Interviewer: Which surface of the target does this nanobody cover?

Designer: The target is a NIPSNAP protein from Bacteroidota, and the binder lies across a patch of helices, strands and connecting loops, where aromatic and aliphatic side chains mix with charged ones. Every structure and outcome here is a computed prediction, untested by experiment.

Interviewer: The target sequence is: MKTLIAFFIISITSLSYGQTEKISMIDYVQVLNSNKAEALFYYQNNWEQLRIKAIEKGYIHSYQLLETEPTETEPYSFILITTYKNQLQFDASETNFNTLIEAGNGLKLMNKKKPGEFRKIISHNSAVIHWN

The starting binder, numbered sequentially rather than by an antibody scheme, is: QVQLVESGGGLVQAGGSLRLSCAASGYNGRIYRMGWYRQAPGKERELVAGINWRSGGTYYADSVKGRFTISRDNAKNTVYLQMNSLKPEDTAVYYCAADEDNGGLMDYWGQGTQVTVSS

In silico complex, binder last:
Amino acid sequence: MKTLIAFFIISITSLSYGQTEKISMIDYVQVLNSNKAEALFYYQNNWEQLRIKAIEKGYIHSYQLLETEPTETEPYSFILITTYKNQLQFDASETNFNTLIEAGNGLKLMNKKKPGEFRKIISHNSAVIHWN
Amino acid sequence: QVQLVESGGGLVQAGGSLRLSCAASGYNGRIYRMGWYRQAPGKERELVAGINWRSGGTYYADSVKGRFTISRDNAKNTVYLQMNSLKPEDTAVYYCAADEDNGGLMDYWGQGTQVTVSS
Repeated sequence: MKTLIAFFIISITSLSYGQTEKISMIDYVQVLNSNKAEALFYYQNNWEQLRIKAIEKGYIHSYQLLETEPTETEPYSFILITTYKNQLQFDASETNFNTLIEAGNGLKLMNKKKPGEFRKIISHNSAVIHWN
Repeated sequence: QVQLVESGGGLVQAGGSLRLSCAASGYNGRIYRMGWYRQAPGKERELVAGINWRSGGTYYADSVKGRFTISRDNAKNTVYLQMNSLKPEDTAVYYCAADEDNGGLMDYWGQGTQVTVSS
């Protein structure tokens, strides 16, 4: 017996008035060892290129690659946002991104430094709800 | 800094099984996903199986679905590849890879372990 109908009904009734269906994932990136150029190149040529392709394929709604000034208590320099148009698109994200990665040409780096030398993810928000 | 160490490769007869292990150490962030790639002589490296570290979601290449199983041990930062019903075309160097970014490319690679399947 399939439980899909009951699950579908519950999903529809969970939306609040004024809330959109969009869902975002946000990563906060600390630059390491004064390597901002290496980190930016890495995100622009890998992370962002995947998102451009993902938009083309209808796998995500939008993305933002943002830079901020780090502070002692908030030491991140980049904020990476991936926005999905709804729960269905969000739930398919692992499959969809792996498909894009396999179709691609591998990791691009500015120089010989490896990703662990120039950045790390220090915080993550998943399932971020949208009111616009 | 991040080091991935594969083990479990070897020589096996067609129809046999092997279990590969990959342990991650020395990373300065959080692993987002891990996976297994393989490269046969004269061919490009291909993704065999992947696992999202946070959700547990998995991915398999069509050529291995139903025969290979990826799994994880979060406490050890280790991923496993159970390879059953092995065929000569599964012969390759198998590489463990890891990614710290959401939906990013694999950032770290192991040195590889040889799997040879004899007919």

Each variant is compared with the template, the best design so far. Is W53R predicted to improve or worsen binding?

Designer: To improve it, so the swap enters the template. Neither tryptophan nor arginine at this CDR2 position keeps hold of the target, and binder Y108 loses its hydrogen bond to the backbone of target G116. The contacts don't explain the gain.

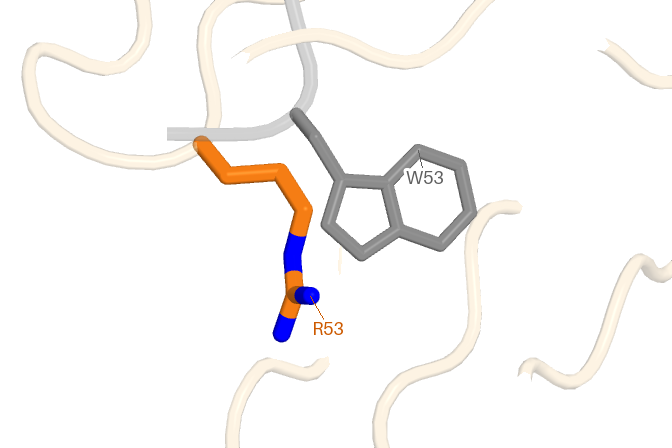
W53R, with the old side chain gray and the new one orange; target residues, blue in close-ups, are too distant to appear here. Here and below, any dashes link polar atoms that lie close in one sampled model; a bond that most other predictions lack is treated as absent in the text.

Interviewer: Would Y32S, R33M, Y59M and D107S together be a gain or a loss?

Designer: A large predicted loss, with no reliable placement of the binder. In the template, CDR1's R33 hydrogen-bonds to target N98, while CDR3's D107 hydrogen-bonds to target Y42, rests against P115 and forms a salt bridge with R119. Binder Y32 and Y59 make little contact. Methionine cannot donate arginine's hydrogen bond and serine lacks aspartate's charge, which may explain the drop, but no single swap can be blamed.

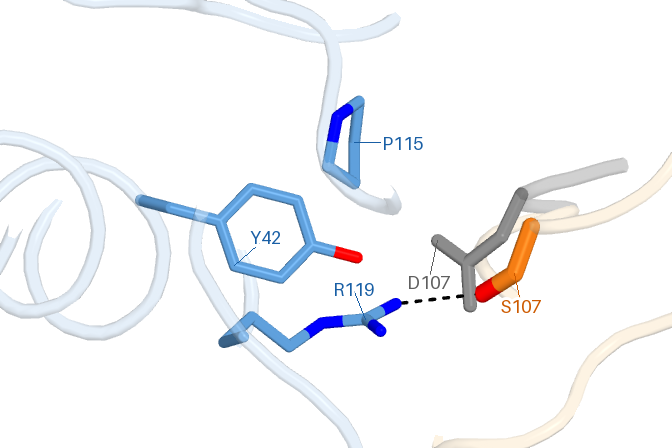
D107S, with target Y42, P115 and R119.

Interviewer: Would I31L make the binder better?

Designer: Probably, yes; the prediction improves, and L31 joins R53 in the template. This CDR1 position has no lasting target contact before or after, so the reason is unclear.

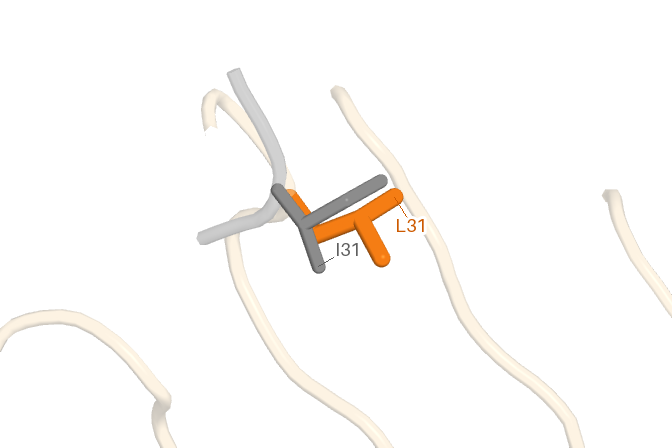
I31L, with no target residue near enough to draw.

Interviewer: In the model, do Y32K, R54P, T58G and D101Y tighten or loosen the complex?

Designer: They loosen the modelled complex greatly, leaving its arrangement uncertain. CDR3's D101 gives up a carboxylate that hydrogen-bonds to target Y42 and Y43 and pairs with R119. In the template, CDR2's R54 pairs with target D27 and lies against M25 and H124, binder Y32 also touches M25, and binder T58 only grazes the target. Losing the charge pairs is a plausible cause, though proline and glycine could also disturb the shape of CDR2.

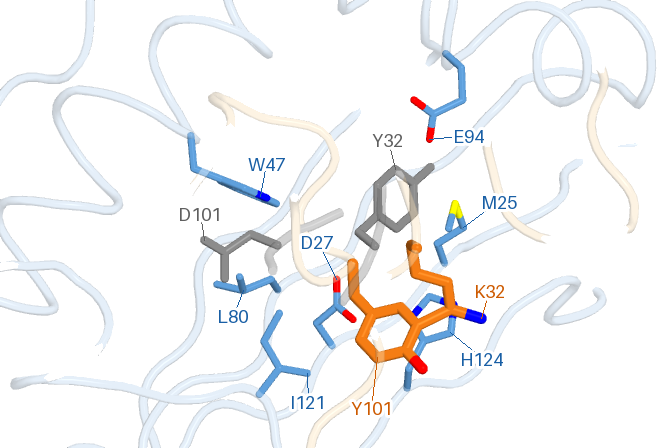
D101Y and Y32K, with target M25, D27, W47, L80, E94, I121 and H124.

Interviewer: What does E100Q do to affinity?

Designer: It lowers predicted affinity, so E100 stays in CDR3. Glutamine is similar in size to glutamate but uncharged. It still touches target K120 and I121 and bonds to the I121 backbone, but loses the salt bridge and packing with R119. Binder N52 also loses its hydrogen bond to target E94, and binder D107 its contact with target P115. In this template, the charge seems to help seat the binder.

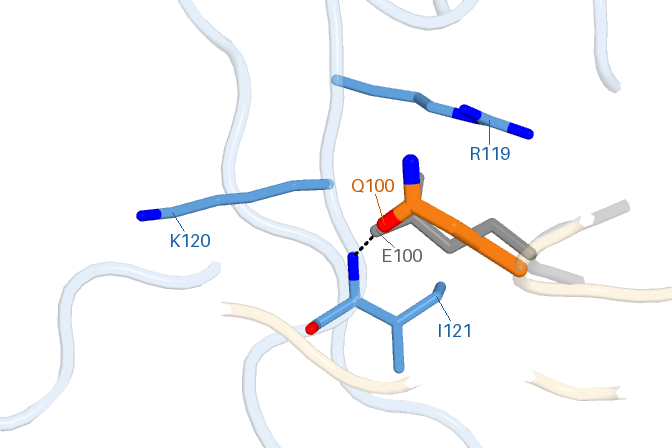
E100Q, with target R119, K120 and I121.

Interviewer: Can you tell me whether R30K, L105F, D107P and Y108N improve or worsen binding?

Designer: They worsen predicted binding. In CDR1, lysine drops R30's contacts with target I121 and I122. In CDR3, proline keeps D107's contact with target P115 but not its bonds to Y42 and R119, and asparagine loses Y108's hold on target G116 and R119. Binder F105 occupies much the same patch as leucine, by target N46, I101 and L107. With binder E100 also letting go of target I121, I suspect the losses along that strand, though the swaps aren't separated.

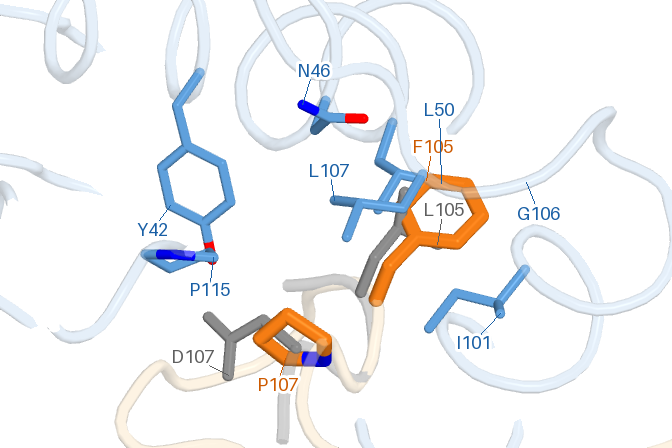
L105F and D107P, with target Y42, N46, L50, I101, G106, L107 and P115.

Interviewer: Would N52V be a gain or a loss?

Designer: A large computed loss from a single swap, with no dependable binding position left. CDR2's N52 sits against target E94 and hydrogen-bonds to it. Valine has no side-chain donor to offer that carboxylate, so the site probably needs a polar partner, although valine's branching might also distort the loop.

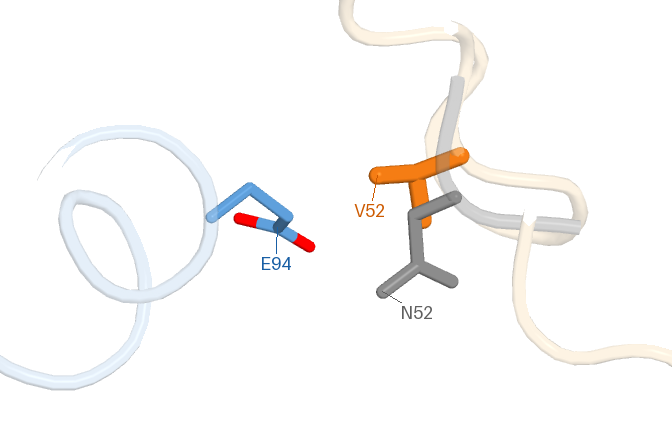
N52V, with target E94.

Interviewer: Would G57L, D101G, N102Y and L105E make the binder better?

Designer: Probably not; it looks worse, and the modelled binder shifts. Glycine removes D101's bonds to target Y42, Y43 and R119. Binder Y102 settles against target Y42, Y43 and W47, giving up asparagine's bonds to D27, R51 and T82. Binder E105 keeps only target L107 from leucine's largely hydrophobic patch, and CDR2's L57 just brushes the surface. Binder Y32 gains contacts with target E94 as binder R33 and N52 lose bonds to it. The new contacts apparently don't repay the losses.

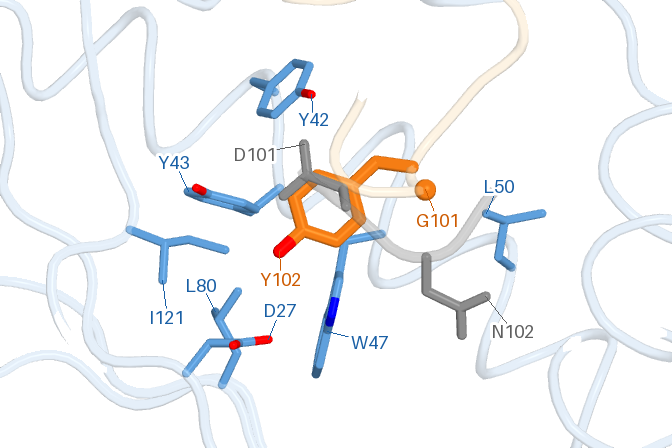
N102Y and D101G, with the old binder laid onto the new pose, beside target D27, Y42, Y43, W47, L50, L80 and I121.

Interviewer: Do D99S, G103Y, G104V and L105P tighten or loosen the modelled complex?

Designer: They tighten it greatly in the prediction, and all four CDR3 swaps enter the template. Y103 keeps glycine's backbone bond to target R51, lays its ring against S93, E94 and F97, and hydrogen-bonds to S93 and E94. V104 reaches target W47, where glycine hardly touches anything. P105 covers roughly leucine's patch, at target N46, I101, G106 and L107, while position 99 stays out of contact. Framework Y37 gains a bond to target E102, though binder R33 and E100 lose some contacts. Filling the space beside the glycines, and perhaps stiffening the loop, could explain the gain, but the credit belongs to the group.

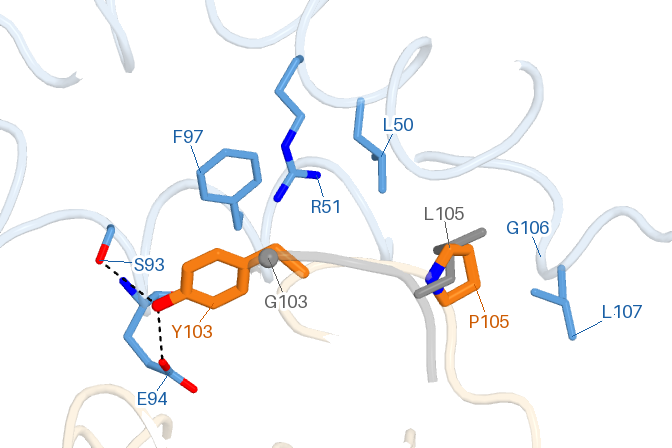
G103Y and L105P, with target L50, R51, S93, E94, F97, G106 and L107.

Interviewer: What does E100Q do to affinity on this template?

Designer: Nothing meaningful; predicted affinity holds steady, and the template keeps E100. The salt bridge to target R119 goes again, but a backbone hydrogen bond to it remains, and binder D101 now rests against it. The remodelled CDR3 may depend less on that charge, so the same swap can cost something in one setting and little in another.

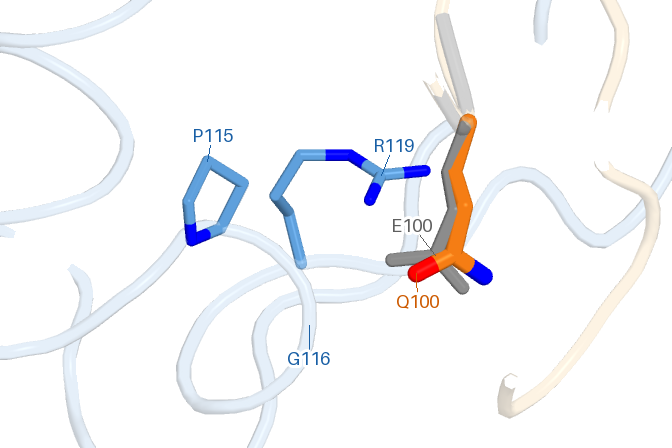
E100Q, with target P115, G116 and R119.

Interviewer: Does R54D improve or worsen binding?

Designer: Neither; the prediction looks neutral, and R54 stays. Aspartate keeps contact and a hydrogen bond with target H124, but loses arginine's salt bridge to D27, its packing against M25 and its bonds to I26, N125 and S126. Binder Y32 and N102 pick up target H124 and M25 respectively, which may compensate. A well-connected residue isn't necessarily essential.

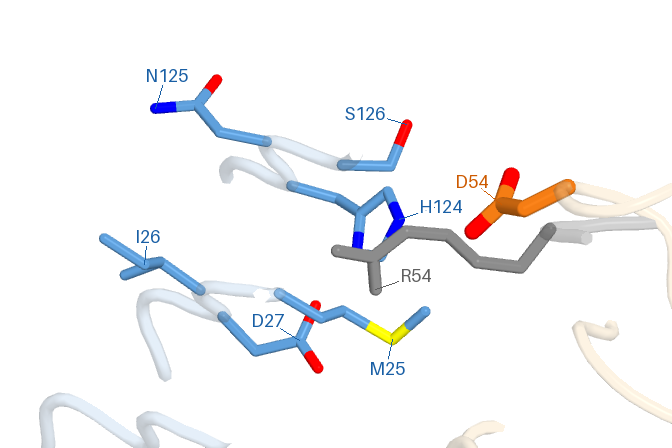
R54D, with target M25, I26, D27, H124, N125 and S126.

Interviewer: Would Y103R be a gain or a loss?

Designer: A predicted loss. Arginine still lies along target S93, E94 and F97, and even forms a salt bridge with E94. But its CDR3 neighbours slip: D101 loses its bond to target Y42, N102 its backbone bond to target R51, and P105 its contact with target N46. A rigid ring probably supports the loop better than a flexible charged chain.

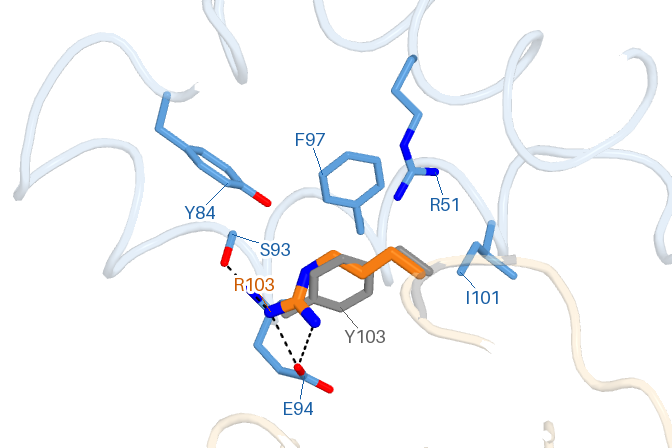
Y103R, with target R51, Y84, S93, E94, F97 and I101.

Interviewer: Would R54D, S55G, E100Q and V104L make the binder better?

Designer: Probably not; it looks worse in the model. R54D and E100Q again remove the salt bridges to target D27 and R119, and CDR2's S55G removes a hydrogen bond to target E94. The larger L104 reaches target Y42 and N46 as well as W47, while binder Y103 loses its bond to the E94 backbone. Since R54D and E100Q are each neutral alone, the cost may come from the other swaps or from losses adding up.

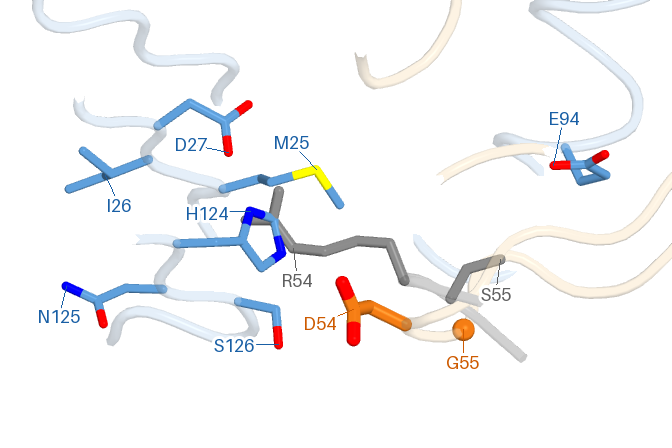
R54D and S55G, with target M25, I26, D27, E94, H124, N125 and S126.

Interviewer: Does M106Y tighten or loosen the complex?

Designer: Neither; the modelled complex is about as tight, and M106 stays. This CDR3 methionine only skims target L107, and tyrosine skims L107 and N98. The ring seems to find little to hold.

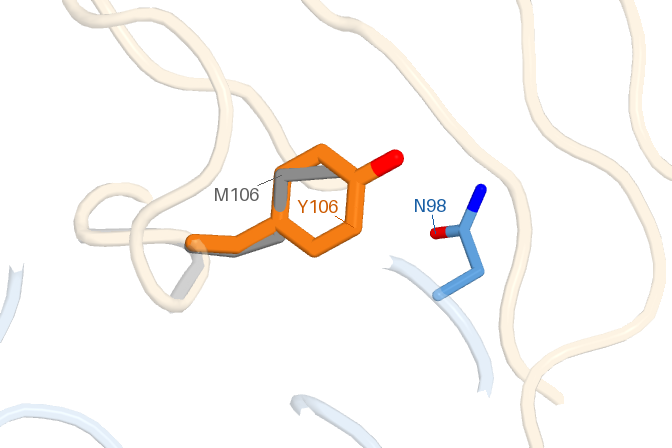
M106Y, with target N98.

Interviewer: What does T58R do to affinity?

Designer: Expected affinity holds steady, so the swap isn't kept. Both side chains at this CDR2 position merely graze target E94, and arginine forms no salt bridge with it. Binder D101 loses its bond to target Y42 without evident cost.

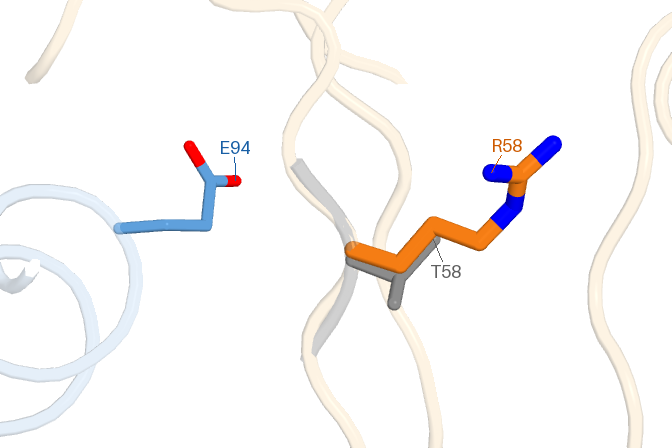
T58R, with target E94.

Interviewer: Which design comes out best overall?

Designer: The one carrying W53R, I31L, D99S, G103Y, G104V and L105P, predicted to bind far better than the start, with a confidently modelled interface. Its sequence is: QVQLVESGGGLVQAGGSLRLSCAASGYNGRLYRMGWYRQAPGKERELVAGINRRSGGTYYADSVKGRFTISRDNAKNTVYLQMNSLKPEDTAVYYCAASEDNYVPMDYWGQGTQVTVSS

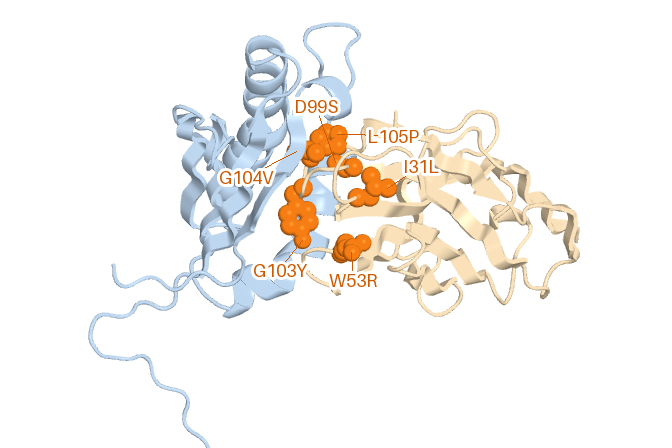
The final complex, with the target pale blue, the binder pale orange and the side chains that differ from the start as orange spheres.

Interviewer: So what does this target want from a binder?

Designer: The predictions favor a CDR3 that fills the surface among the target's helices. That means tyrosine at binder position 103 against target S93, E94 and F97, along with compact nonpolar residues at 104 and 105 against target W47, I101 and L107. They also favor a small hydrogen-bond donor at binder position 52, facing target E94. Aspartate at binder position 101 appears to suit target Y42, Y43 and R119, and binder R33, Y37 and S55 supply hydrogen bonds to target N98, E102 and E94 respectively, though none of these is tested alone.

Binder positions 54, 58, 100 and 106 each tolerate the single swap tried in the final template. The predictions argue against valine at 52, arginine at 103 and stripping several polar contacts at once.